Engineer: The target is a heme-binding protein from Chloroflexota: MSTVTLQEAENIIEGAKVKIQELGVKMSVSVTDARGDLIAMIRTDGASWRTPFISRGKAVSSACFGVPSGELEDRSRWPVFQAFTVLQDGHFIMHQGALPIYKDGEIAGAVGASGGTSEEDEDVSRAGLQNAGLQSC

The starting minibinder is: SPFRSFYEILLKEAKEHDLSEKDWLLIARFLKFQFKRNDNPEMVAFFFEQKAKAMALPTSEERKKGLLEMLKKVVAKNDEQIAANQ

Backbone model:
């Protein structure tokens, strides 16, 4: 019960797609469960081939720490925290664009986006959560 | 083993930085996350036990030292698991 379901991930993606269209950007959006395991991903037409990978890595880091991935940026340069990326086979990106998803005060997953500015990426993730009626931290 | 190498690097870097208690808790949270993703409930249980011992200490400086000791024990326990599975 405390993890994001496929239906919720689809609702997040629908909200994200609406925001992407409003912003006029090309992006990928990834949704993970509480373990950081990928549930669903989209890449909009013309989004860079890197954006699926980056959106997923942001979501994994956000699910891990239960905070927006942008809050991890100051620590991302420290050698001890760079080791996390190695241990996660590159799927651990501590840069702005992802938000954690909470249910009943517990981590349930995360949503991340890549392809716009850092602020646009996070706005897309937030719009996804709003459409799904899900809470962030 | 590859896991021993990675954990030795992590332990060394964590020891050499002047990290806050909050930073040590982030490192601990990452390790728990890793063991959960690897379906390693024995390590998750061991981690909870060691973290509880560290967090019971009365001052922040003692809790930081306890979290460092927890990290060392978690790495050693993980190495024992890997060796036992060979």
């Amino acid at each position: 019960m405390s993890t994001v379901t496929l239906q919720e991930a689809e609702n997040i993606i629908e909200g994200a797609k609406v925001k992407i269209q409003e912003l006029g950007v090309k992006m990928s959006v990834s949704v993970t469960d509480a373990r950081g395991d990928l549930i669903a991903m989209i890449r909009t037409d013309g989004a860079s081939w890197r954006t699926p990978f980056i959106s997923r890595g942001k979501a994994v880091s956000s699910a891990c720490f239960g905070v927006p991935s942008g809050e991890l940026e100051d620590r991302s340069r420290w050698p001890v925290f760079q080791a996390f990326t190695v241990l996660q086979d590159g799927h651990f990106i501590m840069h702005q664009g992802a938000l954690p998803i909470y249910k009943d005060g517990e981590i349930a997953g995360a949503v991340g986006a890549s392809g716009g500015t850092s602020e646009e990426d996070e706005d897309v993730s937030r719009a996804g959560l709003q459409n799904a009626g899900l809470q962030s931290c | 083993s590859p896991f021993r190498s990675f954990y030795e690097i992590l332990l060394k870097e964590a020891k050499e930085h002047d990290l806050s208690e909050k930073d040590w808790l982030l490192i601990a949270r990452f390790l728990k996350f890793q063991f959960k993703r690897n379906d390693n409930p024995e390590m998750v249980a061991f981690f909870f036990e060691q973290k509880a011992k560290a967090m019971a200490l009365p001052t922040s400086e003692e809790r930081k030292k306890g979290l460092l000791e927890m990290l060392k024990k978690v790495v050693a326990k993980n190495d024992e698991q890997i060796a036992a599975n060979q």

Analyst: All structures and binding effects here come from computation, not measurement.

Engineer: What is the expected binding outcome of D23W in the binder?

Analyst: Probably diminished binding, so the starting design remains the current lead. D23, on helix 2, forms a salt bridge with target R75 and touches W78. Tryptophan keeps the W78 contact and reaches target F81, but that extra packing apparently cannot replace the charge pair.

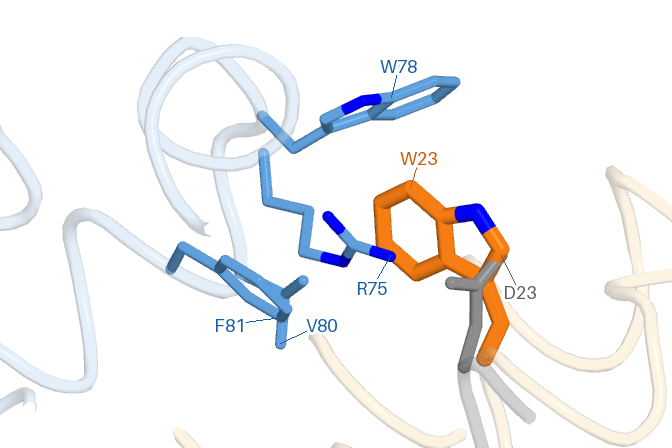
D23W, with the old side chain in gray, the new one in orange, and target R75, W78, V80 and F81 in blue. In every panel, a dashed line is a polar contact in that particular model; the text goes by what most predictions agree on, which may be fewer bonds.

Engineer: Is the F30M variant worse at binding than the current lead?

Analyst: No, it is predicted to be better, and F30M carries forward. On helix 2, F30 meets target C64, F65, F84, L87, Q88 and F92. Methionine settles among target F65, F81 and F84, while binder F33 gains target A63 and F84. A flexible hydrophobic chain may fit this aromatic cluster better than a rigid ring.

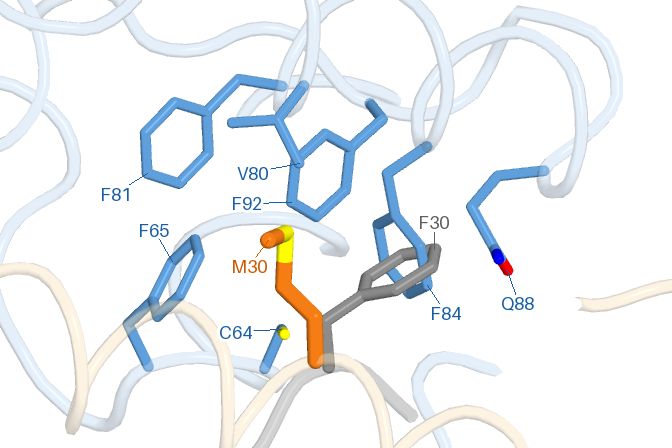
F30M among target C64, F65, F81, F84 and F92.

Engineer: Tell me plainly whether R29N helps or harms binding.

Analyst: Neither, really, in the prediction, so R29 stays. This helix 2 arginine hydrogen-bonds to the backbone of target C64 and F65 and rests against F65. Asparagine keeps only the packing, which suggests those bonds are dispensable.

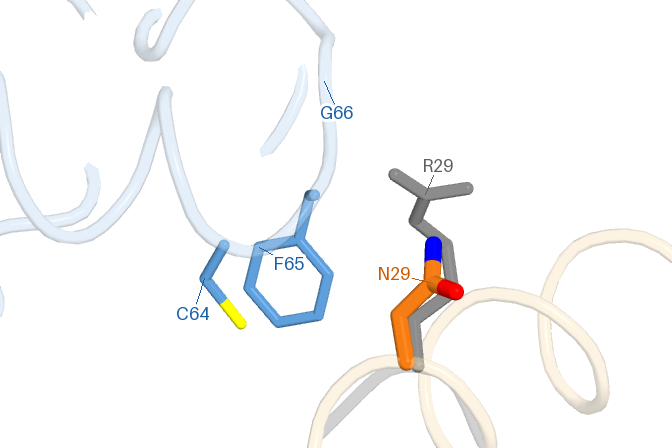
R29N beside target C64, F65 and G66.

Engineer: What is the expected outcome of E13Y?

Analyst: Probably unchanged binding, and the edit is not kept. E13, on helix 1, touches target P79, whereas tyrosine spreads across W78, P79 and V80. Binder I9 loses its own contact with P79, so gains and losses may cancel.

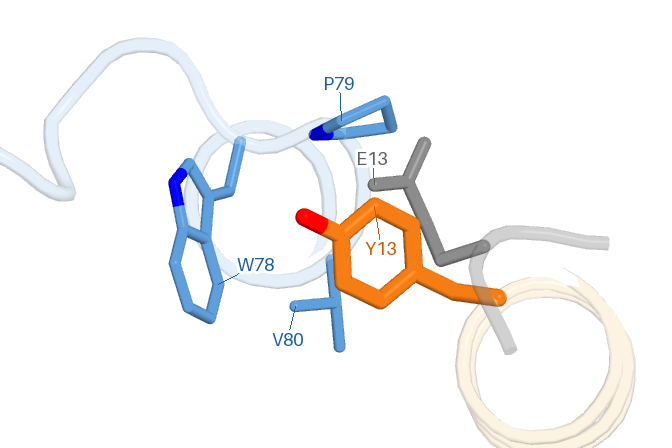
E13Y beside target W78, P79 and V80.

Engineer: Does R29F bind worse than the current lead?

Analyst: Yes, it is predicted to be worse, so R29 remains. Phenylalanine lies against target F65 without the backbone hydrogen bonds. Asparagine loses those too at no apparent cost, so the likelier problem is a bulky nonpolar ring beside the target's polar backbone.

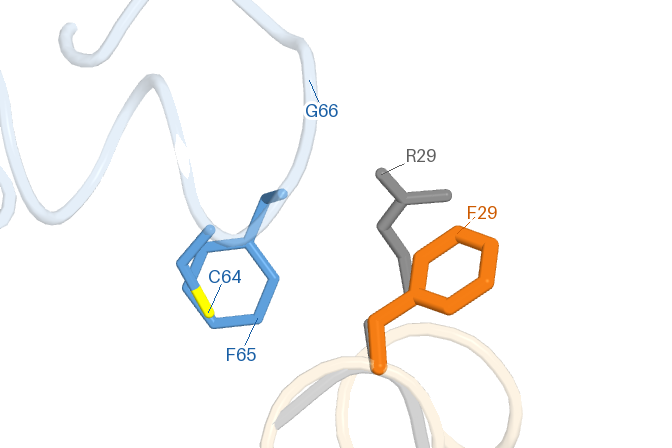
R29F beside target C64, F65 and G66.

Engineer: Does L26I help or harm?

Analyst: It helps predicted binding and joins F30M in the current lead. On helix 2, L26 contacts target F65 and R75, while isoleucine contacts F65 and F81. Binder M30 also gains target V80, and target W78 picks up packing from binder I27 and a hydrogen bond from E13. Branching nearer the backbone may seat the helix better on this hydrophobic patch.

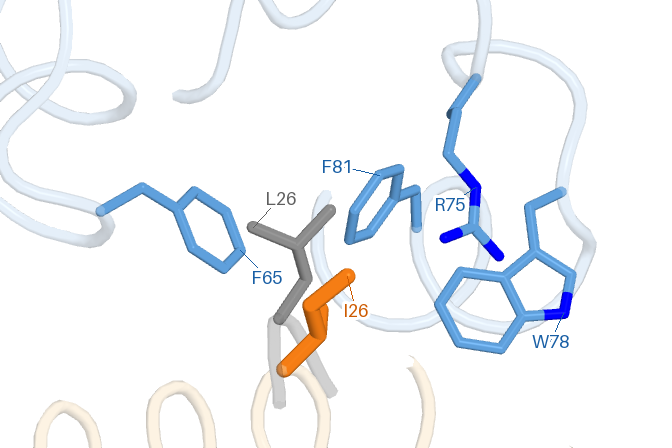
L26I among target F65, R75, W78 and F81.

Engineer: What should I expect from F3W?

Analyst: Binding is expected to stay about the same, so the current lead stands. Near the start of helix 1, either ring touches only target L87, and the larger one finds no additional partner.

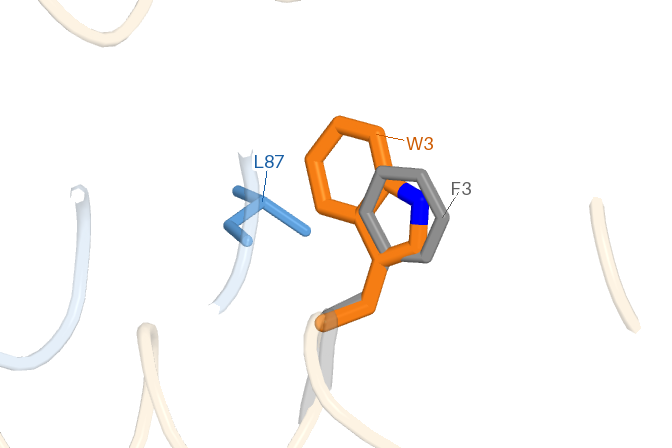
F3W beside target L87.

Engineer: With I26 in place, is E13Y worse than the current lead?

Analyst: Yes, it is predicted to be far worse, and E13 stays. Glutamate here hydrogen-bonds to target W78 and touches P79 and V80. Tyrosine only leans on W78 and P79, and binder I27 loses W78. Since L26I alone separates this trial from the earlier E13Y trial, tyrosine may disturb the packing that comes with isoleucine.

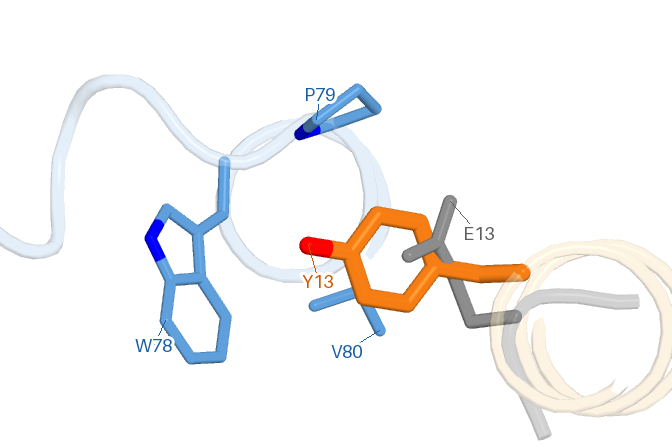
E13Y with target W78, P79 and V80.

Engineer: Plainly, does F3L help or harm?

Analyst: It helps, by the prediction, and enters the current lead. Leucine touches target L87 just as phenylalanine does, and binder E13 loses its hydrogen bond to target W78. These contacts do not explain the gain.

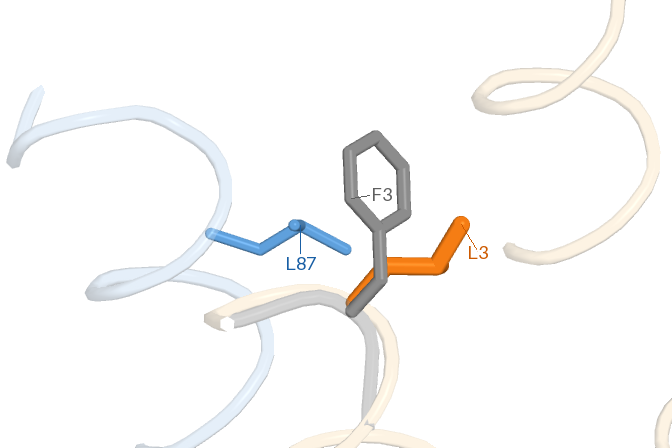
F3L beside target L87.

Engineer: What is the expected binding outcome of I9W?

Analyst: Probably greatly diminished binding, so I9 is retained. On helix 1, isoleucine sits against target P79 and A83. Tryptophan contacts P79 and V80 instead, while binder L10 loses V80 and E13 loses both. The large ring seems to crowd its neighbors off the target.

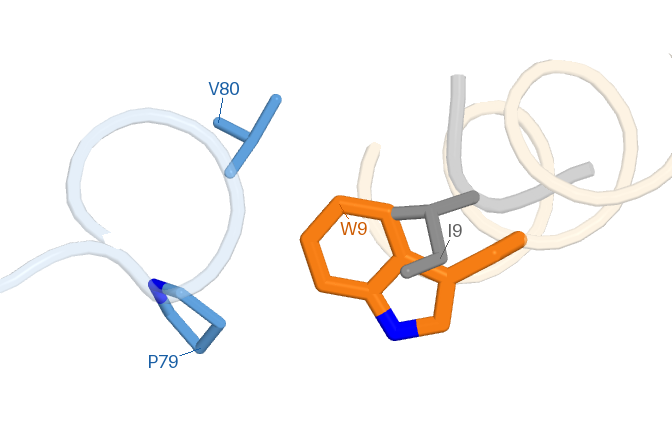
I9W near target P79 and V80, with the old binder laid onto the new pose.

Engineer: Is the R29E variant a worse binder than the current lead?

Analyst: Yes, its computed binding is far worse, and it is set aside. Glutamate keeps the contact with target F65 but loses arginine's hydrogen bond to the C64 backbone. Because neutral asparagine is tolerated, negative charge near the target's backbone carbonyl oxygens is a more plausible cause than the missing bond.

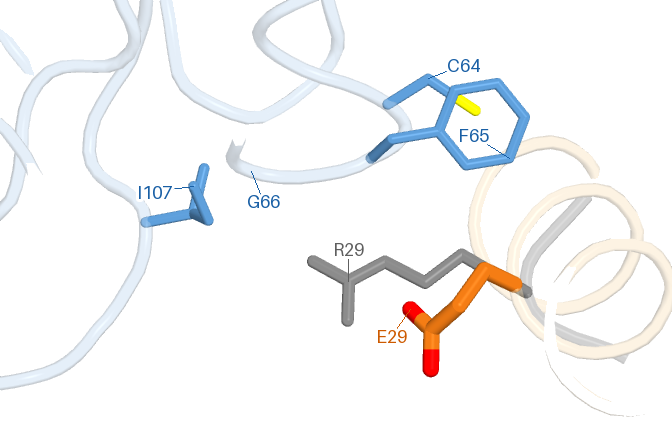
R29E with target C64, F65, G66 and I107.

Engineer: Tell me whether F6L helps or harms.

Analyst: It harms predicted binding badly, so F6 stays. From helix 1, phenylalanine covers target A83, F84 and L87. Leucine touches all three plus V80, but binder I9 loses target A83, and binder I26 and I27 lose target W78. The ring's bulk may hold both helices in position.

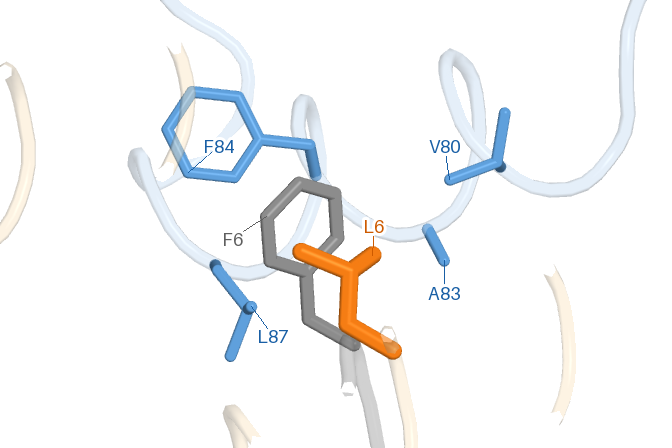
F6L near target V80, A83, F84 and L87, with the old binder laid onto the new pose.

Engineer: How is F6V expected to affect binding?

Analyst: It probably weakens it greatly, and the current lead holds. Valine keeps target A83 and L87 but falls short of F84. Binder I9 again loses target A83, and I26 loses W78. Both smaller side chains fare poorly, suggesting that hydrophobicity alone is not enough here.

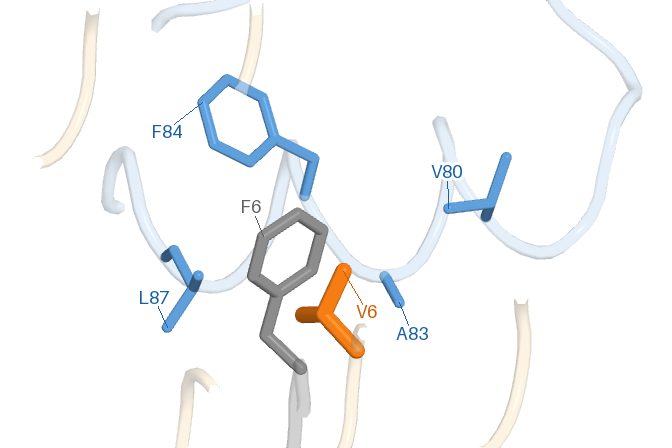
F6V near target V80, A83, F84 and L87.

Engineer: Is M30F worse than the current lead?

Analyst: Yes, it is predicted to be far worse, so M30 is kept. Methionine now touches target F65, V80, F81 and F84. Restoring phenylalanine trades V80 and F81 for C64, L87 and F92, and binder I26 and I27 come away from target W78. This supports the idea that the flexible chain lets helix 2 sit better.

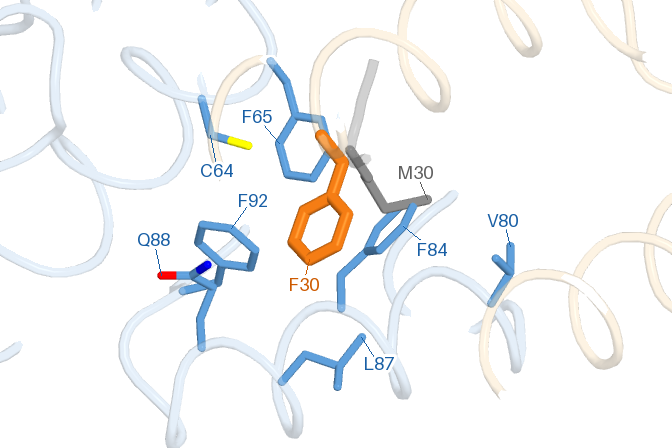
M30F among target C64, F65, V80, F84, L87 and F92.

Engineer: With L3 in place, does E13Y help or harm?

Analyst: It harms modelled binding severely and is not adopted. E13 rests on target P79 and V80. Tyrosine gives up V80 to pack against and hydrogen-bond with W78, while binder I26 and I27 both lose W78. In designs carrying I26, tyrosine may compete with helix 2 for that target ring.

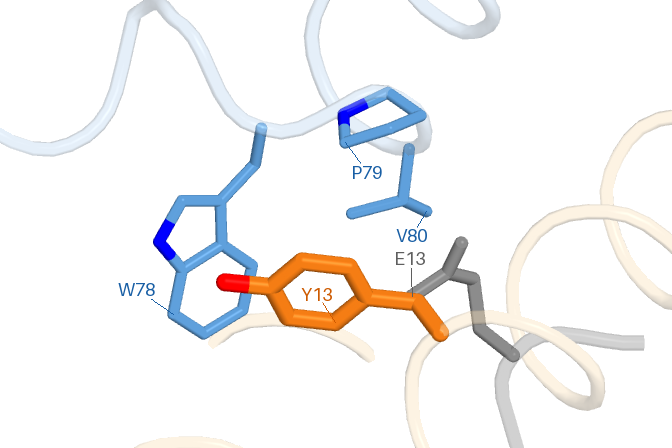
E13Y next to target W78, P79 and V80.

Engineer: What is the expected outcome of R29T?

Analyst: Probably unchanged binding, so R29 remains. Threonine keeps contact with target F65 and loses the bond to the C64 backbone, while binder E13 regains its hydrogen bond to target W78. As with asparagine, a small, neutral, polar side chain seems sufficient.

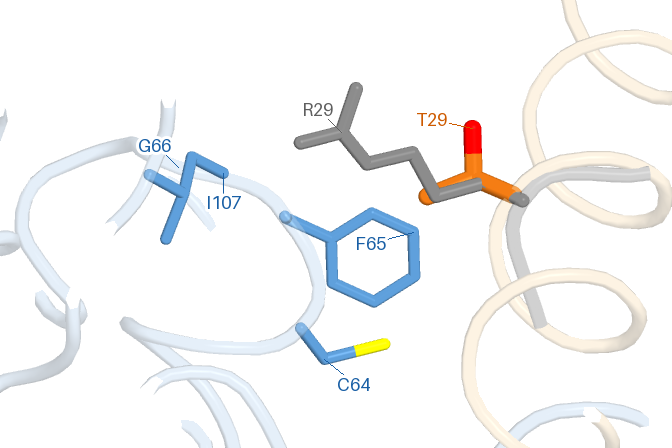
R29T with target C64, F65, G66 and I107.

Engineer: Which design ranks best overall?

Analyst: F3L+L26I+F30M, which is predicted to bind far better than the start and has a confidently modelled interface: SPLRSFYEILLKEAKEHDLSEKDWLIIARMLKFQFKRNDNPEMVAFFFEQKAKAMALPTSEERKKGLLEMLKKVVAKNDEQIAANQ

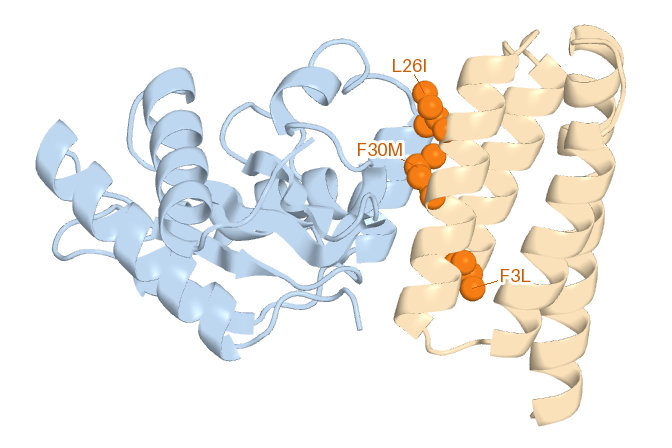
The final complex, with the target in pale blue, the binder in pale orange, and the side chains of F3L+L26I+F30M as orange spheres.

Engineer: What does this target want from a binder?

Analyst: The predictions favor closely fitted hydrophobic packing on target F65 and the stretch from W78 to L87. On binder helix 1, that means leucine at 3, phenylalanine at 6 and a compact isoleucine at 9, with L10 and E13 against target V80. On helix 2, it means isoleucine at 26 and flexible methionine at 30, with I26 and I27 reaching target W78.

Around that core, they favor aspartate at binder position 23, paired with target R75, and arginine or a small neutral polar residue at 29. Binder F33 adds packing on target V60, C64 and F84, and binder Q34, R37 and D39 make polar contacts with target Q88, D37 and R35, respectively, though no trial varies these four.

The predictions disfavor smaller aliphatic residues at binder position 6, tryptophan at 9 or 23, phenylalanine at 29 or 30, glutamate at 29, and tyrosine at 13 alongside I26.